Sequence changes at the interface between an antibody Fv and LSm1

The target is the U6 snRNA-associated Sm-like protein LSm1: MNYMPGTASLIEDIDKKHLVLLRDGRTLIGFLRSIDQFANLVLHQTVERIHVGKKYGDIPRGIFVVRGENVVLLGEIVSENC

The starting binder is an antibody Fv: VH: QVQLQESGPGLVKPSETLSLTCTVSGGLVLSIDYAWGWIRQPPGKGLEWIGSIFINNVTNYNPSLKSRVTISVDTSKNQFSLKMNSMTAADTAVYYCAREELKEEDGGYLSGDGTFDYWGQGTLVTVSS VL: QSALTQPPSVSGAPGQRVAISCTGSSANINDDNYVHWYQQLPRTAPKLLIYGNSKRPSGVPDRFSGSQSGTSASLVITGLQPEDEADYFCQSNDLSEDTAVFGTGTKVTVL

Binder residues carry the prefix H: (heavy chain) or L: (light chain), target residues have none, and numbering is sequential along each chain. All structures are computed, and the effect of each mutation is inferred from those models rather than measured.

The site lies mainly on β-strands, where hydrophobic L22, V42 and I63 to V66 are flanked by charged R26, D36, R61 and R67. In the starting model, CDR-H3 forms backbone hydrogen bonds with I63 and V65, CDR-H1 meets N40 and R67, CDR-H2 covers V42 and H44, and CDR-L3 lies along P60 to I63. Each step mutates the reference, the best design so far.

Step 1. H:D33E/H:N56I/H:E105R/H:D106E alters the salt bridges from H:D33 to R67 and H:E105 to R61, the hydrogen bond from H:N56 to S34, and an aspartate near R26. The set is predicted to be severely damaging. No reliable pose emerges, so contacts cannot explain the loss.

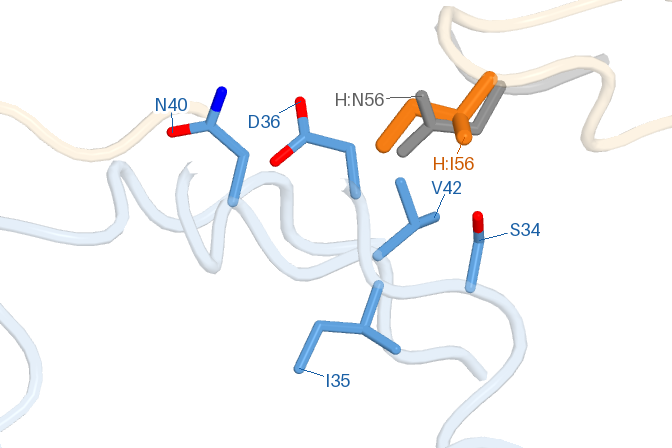
H:N56I beside target S34, D36 and V42, with the old side chain gray, the new one orange and target residues blue. Throughout, dashed lines are the polar contacts of just the one model drawn; the discussion ignores those that don't recur across predictions.

Step 2. H:N56K/H:G107L replaces the partner of S34 and a CDR-H3 glycine whose backbone bonds to N70. The pair is predicted to be tolerated, leaving the reference unchanged. H:K56 finds no stable partner, H:L107 rests against D24, and H:E105 gains a salt bridge to R26, so gains may offset losses.

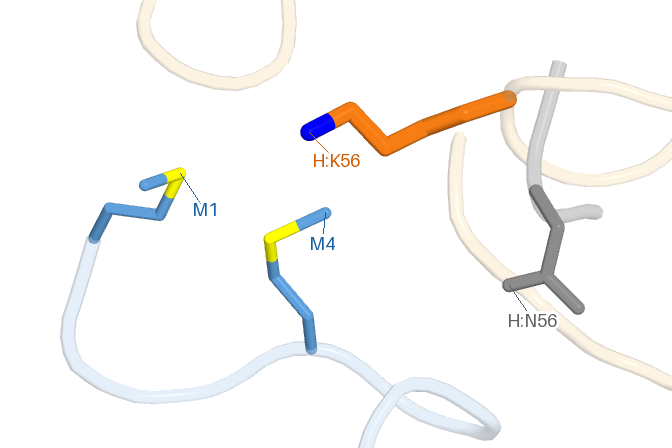
H:N56K with target M1 and M4, the old binder laid onto the new pose.

Step 3. H:D33E/H:I55R/H:N60T/H:Y109S changes the respective partners of R67, of V42 and V65, of H44, and of a patch comprising L22, R26, F64 and V66. The predicted effect is damaging. H:E33 keeps its salt bridge, H:R55 pairs with D36 and H:T60 meets I63, but H:S109 retains only F64. Lost nonpolar coverage plausibly outweighs the new charge pair.

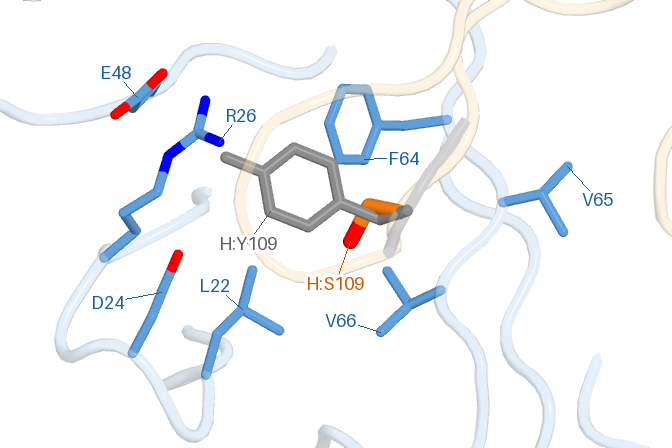
H:Y109S with target L22, R26, F64 and V66.

Step 4. In CDR-L3, L:L95M/L:S96N exchanges a leucine lying on P60, R61 and G62 and a serine grazing Q45. The change is predicted to be neutral and is not retained. Methionine, similarly hydrophobic, still covers P60 and R61 and bonds to G62 through its backbone, while L:N96 remains peripheral.

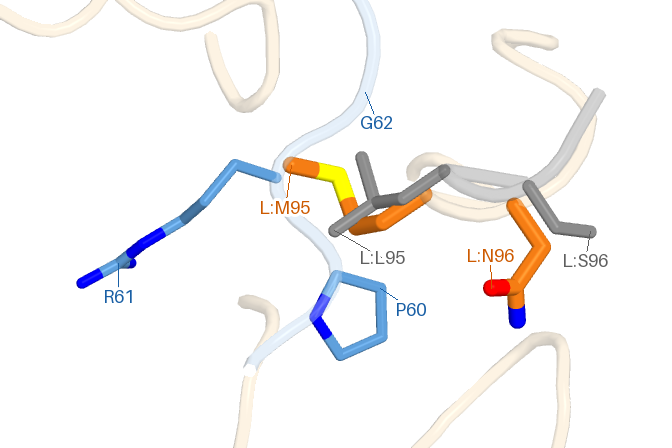
L:L95M/L:S96N with target P60, R61 and G62.

Step 5. H:I32L/H:N56G alters the CDR-H1 residue against N40, V65 and R67 and the CDR-H2 residue against S34 and D36. Predicted to be advantageous, the pair enters the reference. H:L32 keeps the same partners, whereas H:G56 only brushes S34. The contacts do not explain the gain, although leucine may fit better or glycine may relax the loop.

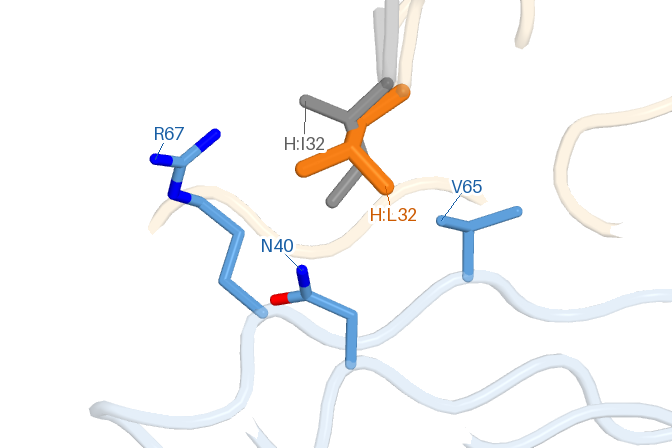
H:I32L with target N40, V65 and R67.

Step 6. H:G56D/H:T59F/H:N60D/H:Y109N changes two marginal residues near S34 and H44, the asparagine bonded to H44, and the tyrosine on the L22 patch. The set is predicted to be tolerated, and the reference stands. H:D60 loses the H44 bond, while H:N109 touches F64 and bonds to N70 and the R67 backbone. These bonds, with new H:F54 contacts to V42 and V65, may compensate for the missing ring.

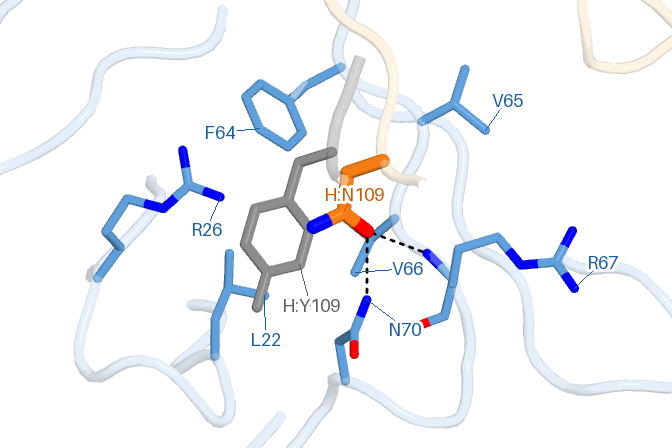
H:Y109N with target L22, F64, R67 and N70.

Step 7. H:I55Y/L:D98V replaces an isoleucine now only skimming S34, V42 and V65, and an aspartate bonded to H44 and the backbones of Q45 and I63. This is predicted to be advantageous, and both mutations are carried forward. H:Y55 lies against V42 and hydrogen-bonds to D36, while L:V98 keeps contact with H44, Q45, G62 and I63. Tyrosine seems suited to adjoining nonpolar and acidic residues, though either mutation could supply the gain.

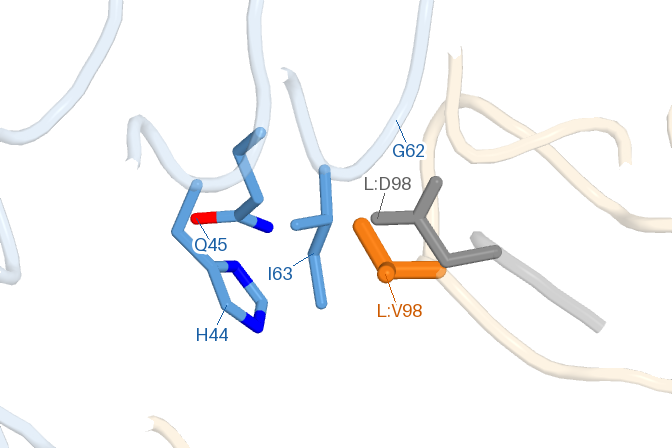
L:D98V with target H44, Q45, G62 and I63.

Step 8. H:F54P/H:Y55F/H:G107D/L:D32N affects the ring on I63, the tyrosine bonded to D36, a glycine near D24 and the CDR-L1 contact with I59. The prediction is strongly damaging, and the binder cannot be placed with confidence. Proline may distort CDR-H2, and phenylalanine lacks the hydroxyl for D36, but neither explanation is isolated.

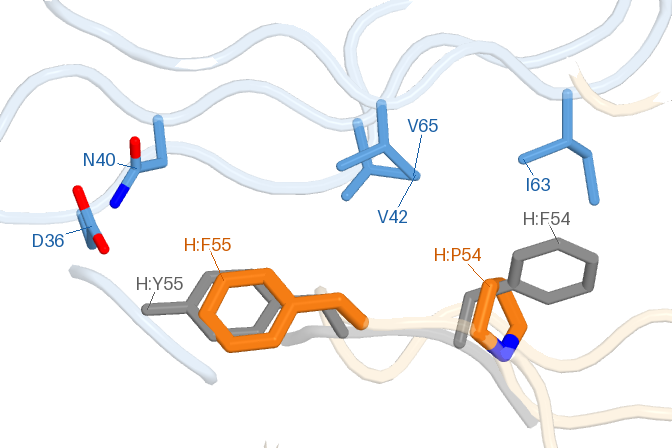
H:F54P/H:Y55F with target D36, V42 and I63, the variant laid onto the earlier design's pose.

Step 9. H:G108V/H:L110Y mutates a glycine close to R67 and N70 and a leucine that both covers V65 and pairs with its backbone. The combination is predicted to be damaging. The pose shifts: H:V108 takes over L22 and R26 from H:Y109, and H:Y110 moves to R61 and F64. Losing the V65 backbone bond and the salt bridge from H:D33 to R67 probably contributes.

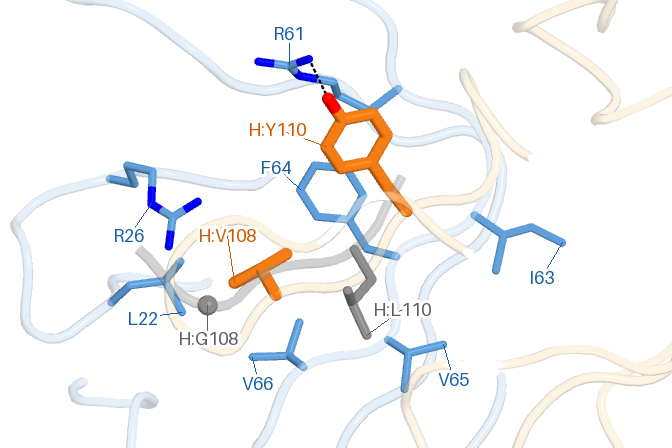
H:G108V/H:L110Y with target L22, R61, F64 and V65, the old binder laid onto the new pose.

Step 10. H:G108V/H:L110R revisits the glycine near N70 and the leucine on V65. This pair, too, is predicted to be damaging. H:V108 displaces H:Y109 from L22, H:R110 approaches the like-charged R61, and the same V65 and R67 bonds disappear. The shared pattern suggests that CDR-H3 slips along the target strand.

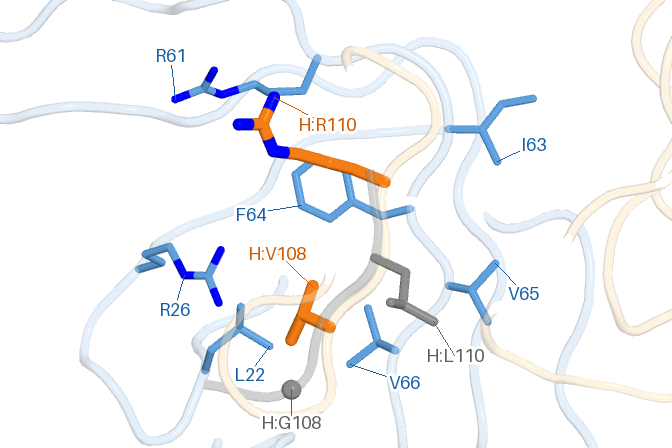
H:G108V/H:L110R with target L22, R61, F64 and V65.

Step 11. H:Y55R/H:G107N/H:Y109E/L:D32M replaces the tyrosines on D36 and the L22 patch, the glycine near D24 and the partner of I59. A severely damaging effect is predicted. H:R55 and H:E109 form salt bridges to D36 and R26, but position 109 releases L22 and V66, and CDR-H1 loses its contacts with N40, V65 and R67. The new charge pairs appear to be poor compensation.

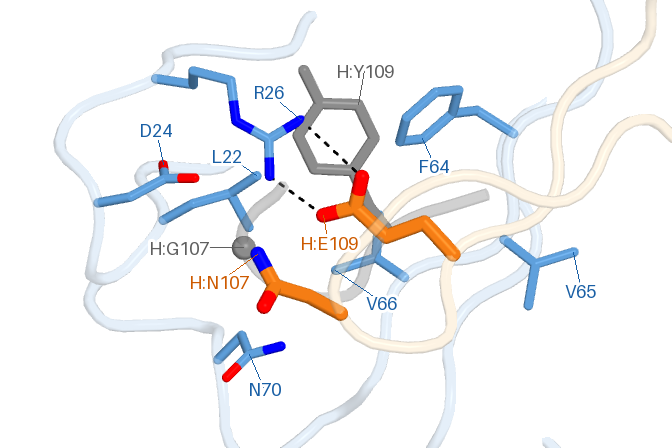
H:G107N/H:Y109E with target L22, D24, R26 and F64.

Step 12. H:L32S/H:Y61F/H:D106G/L:D32S changes the leucine on N40 and V65, a tyrosine with no consistent target partner, a residue whose backbone bonds to R26, and the I59 contact. Together they are predicted to be highly damaging. H:F61 remains unengaged and the three smaller residues scarcely reach the target, so lost packing, perhaps chiefly at V65, is a likely cause.

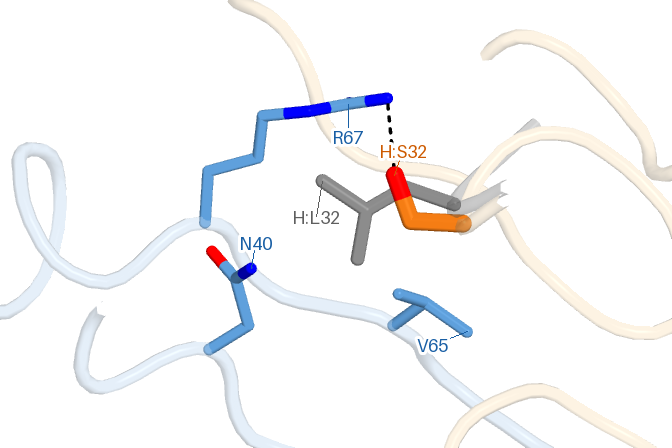
H:L32S with target N40, V65 and R67.

Step 13. H:N60T/H:E105M/H:G108H/L:L95F alters a contact with I63, two residues loosely facing R61 and N70, and the leucine whose backbone pairs with G62. The variant is predicted to be damaging. H:H108 bonds to D24 and N70 and H:M105 meets R61, yet L:F95 lacks the G62 bond and L:V98 leaves Q45 and G62. The bulkier ring may unseat CDR-L3.

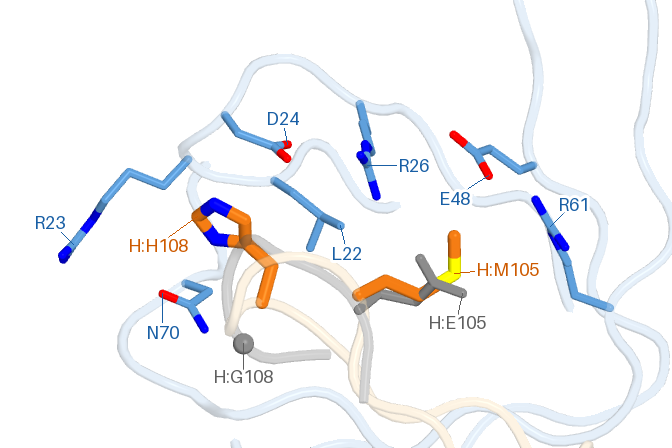
H:E105M/H:G108H with target R23, D24, R61 and N70.

Step 14. Within CDR-H3, H:E105R/H:G108V/H:Y109G/H:G112S changes the loose contacts with R61 and N70, the tyrosine on the L22 patch and the glycine paired with I63. The set is predicted to be advantageous and becomes the reference. H:V108 contacts L22, D24 and N70 and pairs with the R67 backbone, while H:S112 adds a bond to the I63 backbone. H:R105 lies against R61 and F64 despite the like charge, and H:D106 forms a salt bridge to R26. Removing the tyrosine may let valine fit without the slippage of steps 9 and 10, although retaining H:L110 could matter as much.

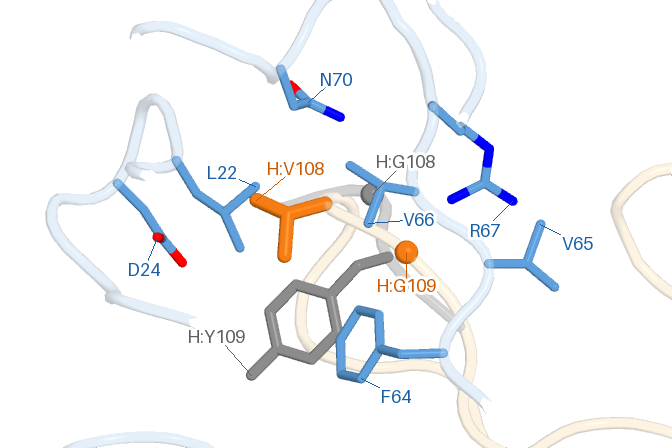
H:G108V/H:Y109G with target L22, D24, F64, R67 and N70.

Step 15. H:G109K/L:L95F enlarges a glycine skirting F64 to R67 and the leucine on P60 to G62. The pair is predicted to be severely damaging. H:K109 merely grazes V65, L:F95 keeps only P60, and H:E104 loses a salt bridge to R67. As in step 13, phenylalanine seems to fit poorly, though lysine may also disturb CDR-H3.

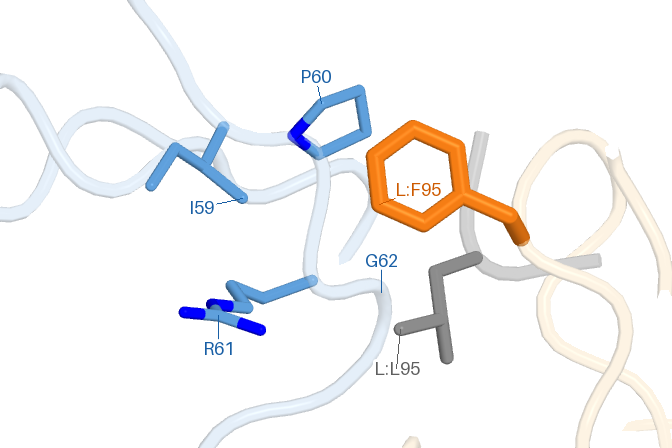
L:L95F with target I59, P60, R61 and G62.

Step 16. H:F54L/H:N60P/H:L110V/H:S112G changes three residues touching I63 and the leucine paired with V65. The predicted outcome is damaging. H:L54 still meets I63 and the backbone pairing survives, but H:P60 disengages, the serine's extra bond disappears and H:Y55 leaves V42. Looser contact around I63 and V42 may be responsible.

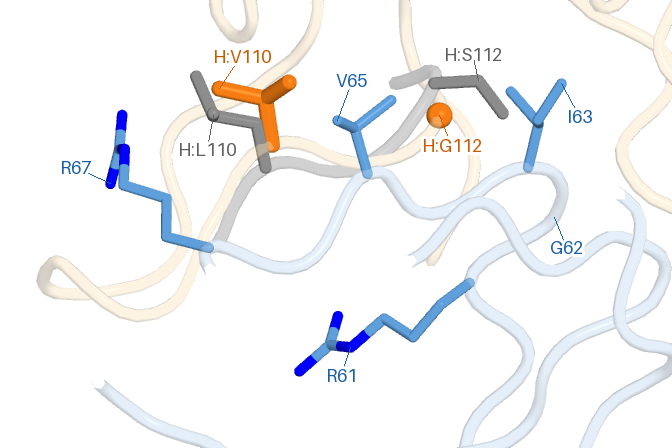
H:L110V/H:S112G with target R61, I63 and V65.

Step 17. H:F54Y/H:N60A/H:E104D/L:V98D alters two CDR-H2 contacts with I63, a salt bridge to R67 and the valine beside H44. These mutations are predicted to be tolerated but are not adopted. H:Y54 stays on I63, H:A60 and H:D104 lose contact, and L:D98 recovers its earlier hydrogen bonds, which perhaps balances the losses.

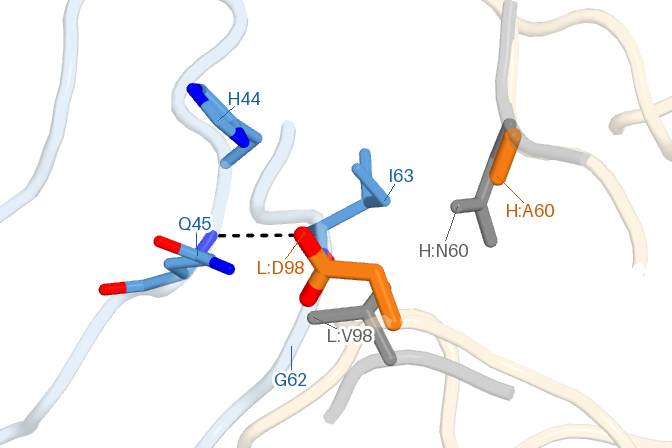
H:N60A/L:V98D with target H44, Q45, G62 and I63.

The best design is that of step 14, which combines H:I32L/H:I55Y/H:N56G/H:E105R/H:G108V/H:Y109G/H:G112S/L:D98V. It is predicted to be far better than the start, with a confidently modelled interface.

Its sequence is: VH: QVQLQESGPGLVKPSETLSLTCTVSGGLVLSLDYAWGWIRQPPGKGLEWIGSIFYGNVTNYNPSLKSRVTISVDTSKNQFSLKMNSMTAADTAVYYCAREELKERDGVGLSSDGTFDYWGQGTLVTVSS VL: QSALTQPPSVSGAPGQRVAISCTGSSANINDDNYVHWYQQLPRTAPKLLIYGNSKRPSGVPDRFSGSQSGTSASLVITGLQPEDEADYFCQSNDLSEVTAVFGTGTKVTVL

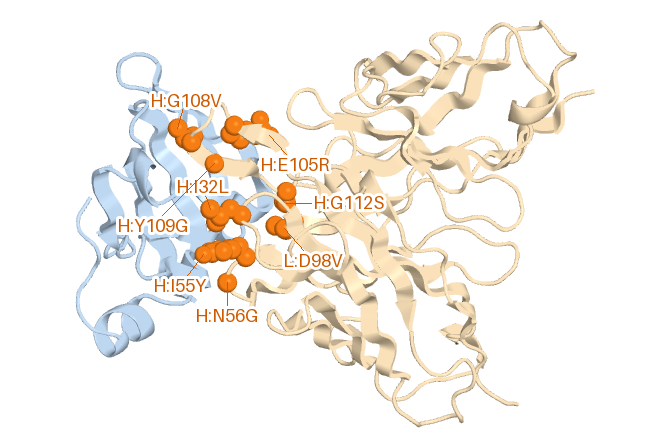
The whole final complex, with the target pale blue, the binder pale orange and side chains that differ from the start as orange spheres.

The predictions favor a binder whose CDR-H3 backbone pairs with I63, V65 and R67, here through H:S112, H:L110 and H:V108. The L22 patch accepts nonpolar cover from H:Y109 or, in the best design, from H:V108 beside a glycine, so these positions are best chosen together. Acidic H:D33, H:E104 and H:D106 complement the flanking R67 and R26.

Around this core, the models favor an aliphatic residue such as H:L32 on V65, an aromatic one such as H:F54 on I63, and H:Y55 spanning V42 and D36. Light-chain position 95 suits leucine or methionine and position 98 accepts valine or aspartate, while heavy-chain positions 56 and 60 can do without their original hydrogen bonds.

Changes to avoid are those accompanying predicted losses: arginine in place of H:Y55, serine for H:L32, phenylalanine for L:L95, tyrosine or arginine for H:L110, prolines in CDR-H2, and replacement of L:D32. Each occurs only alongside other mutations, so individual blame remains uncertain. More generally, a new salt bridge appears not to repay the loss of nonpolar packing and established bonds to the target strand.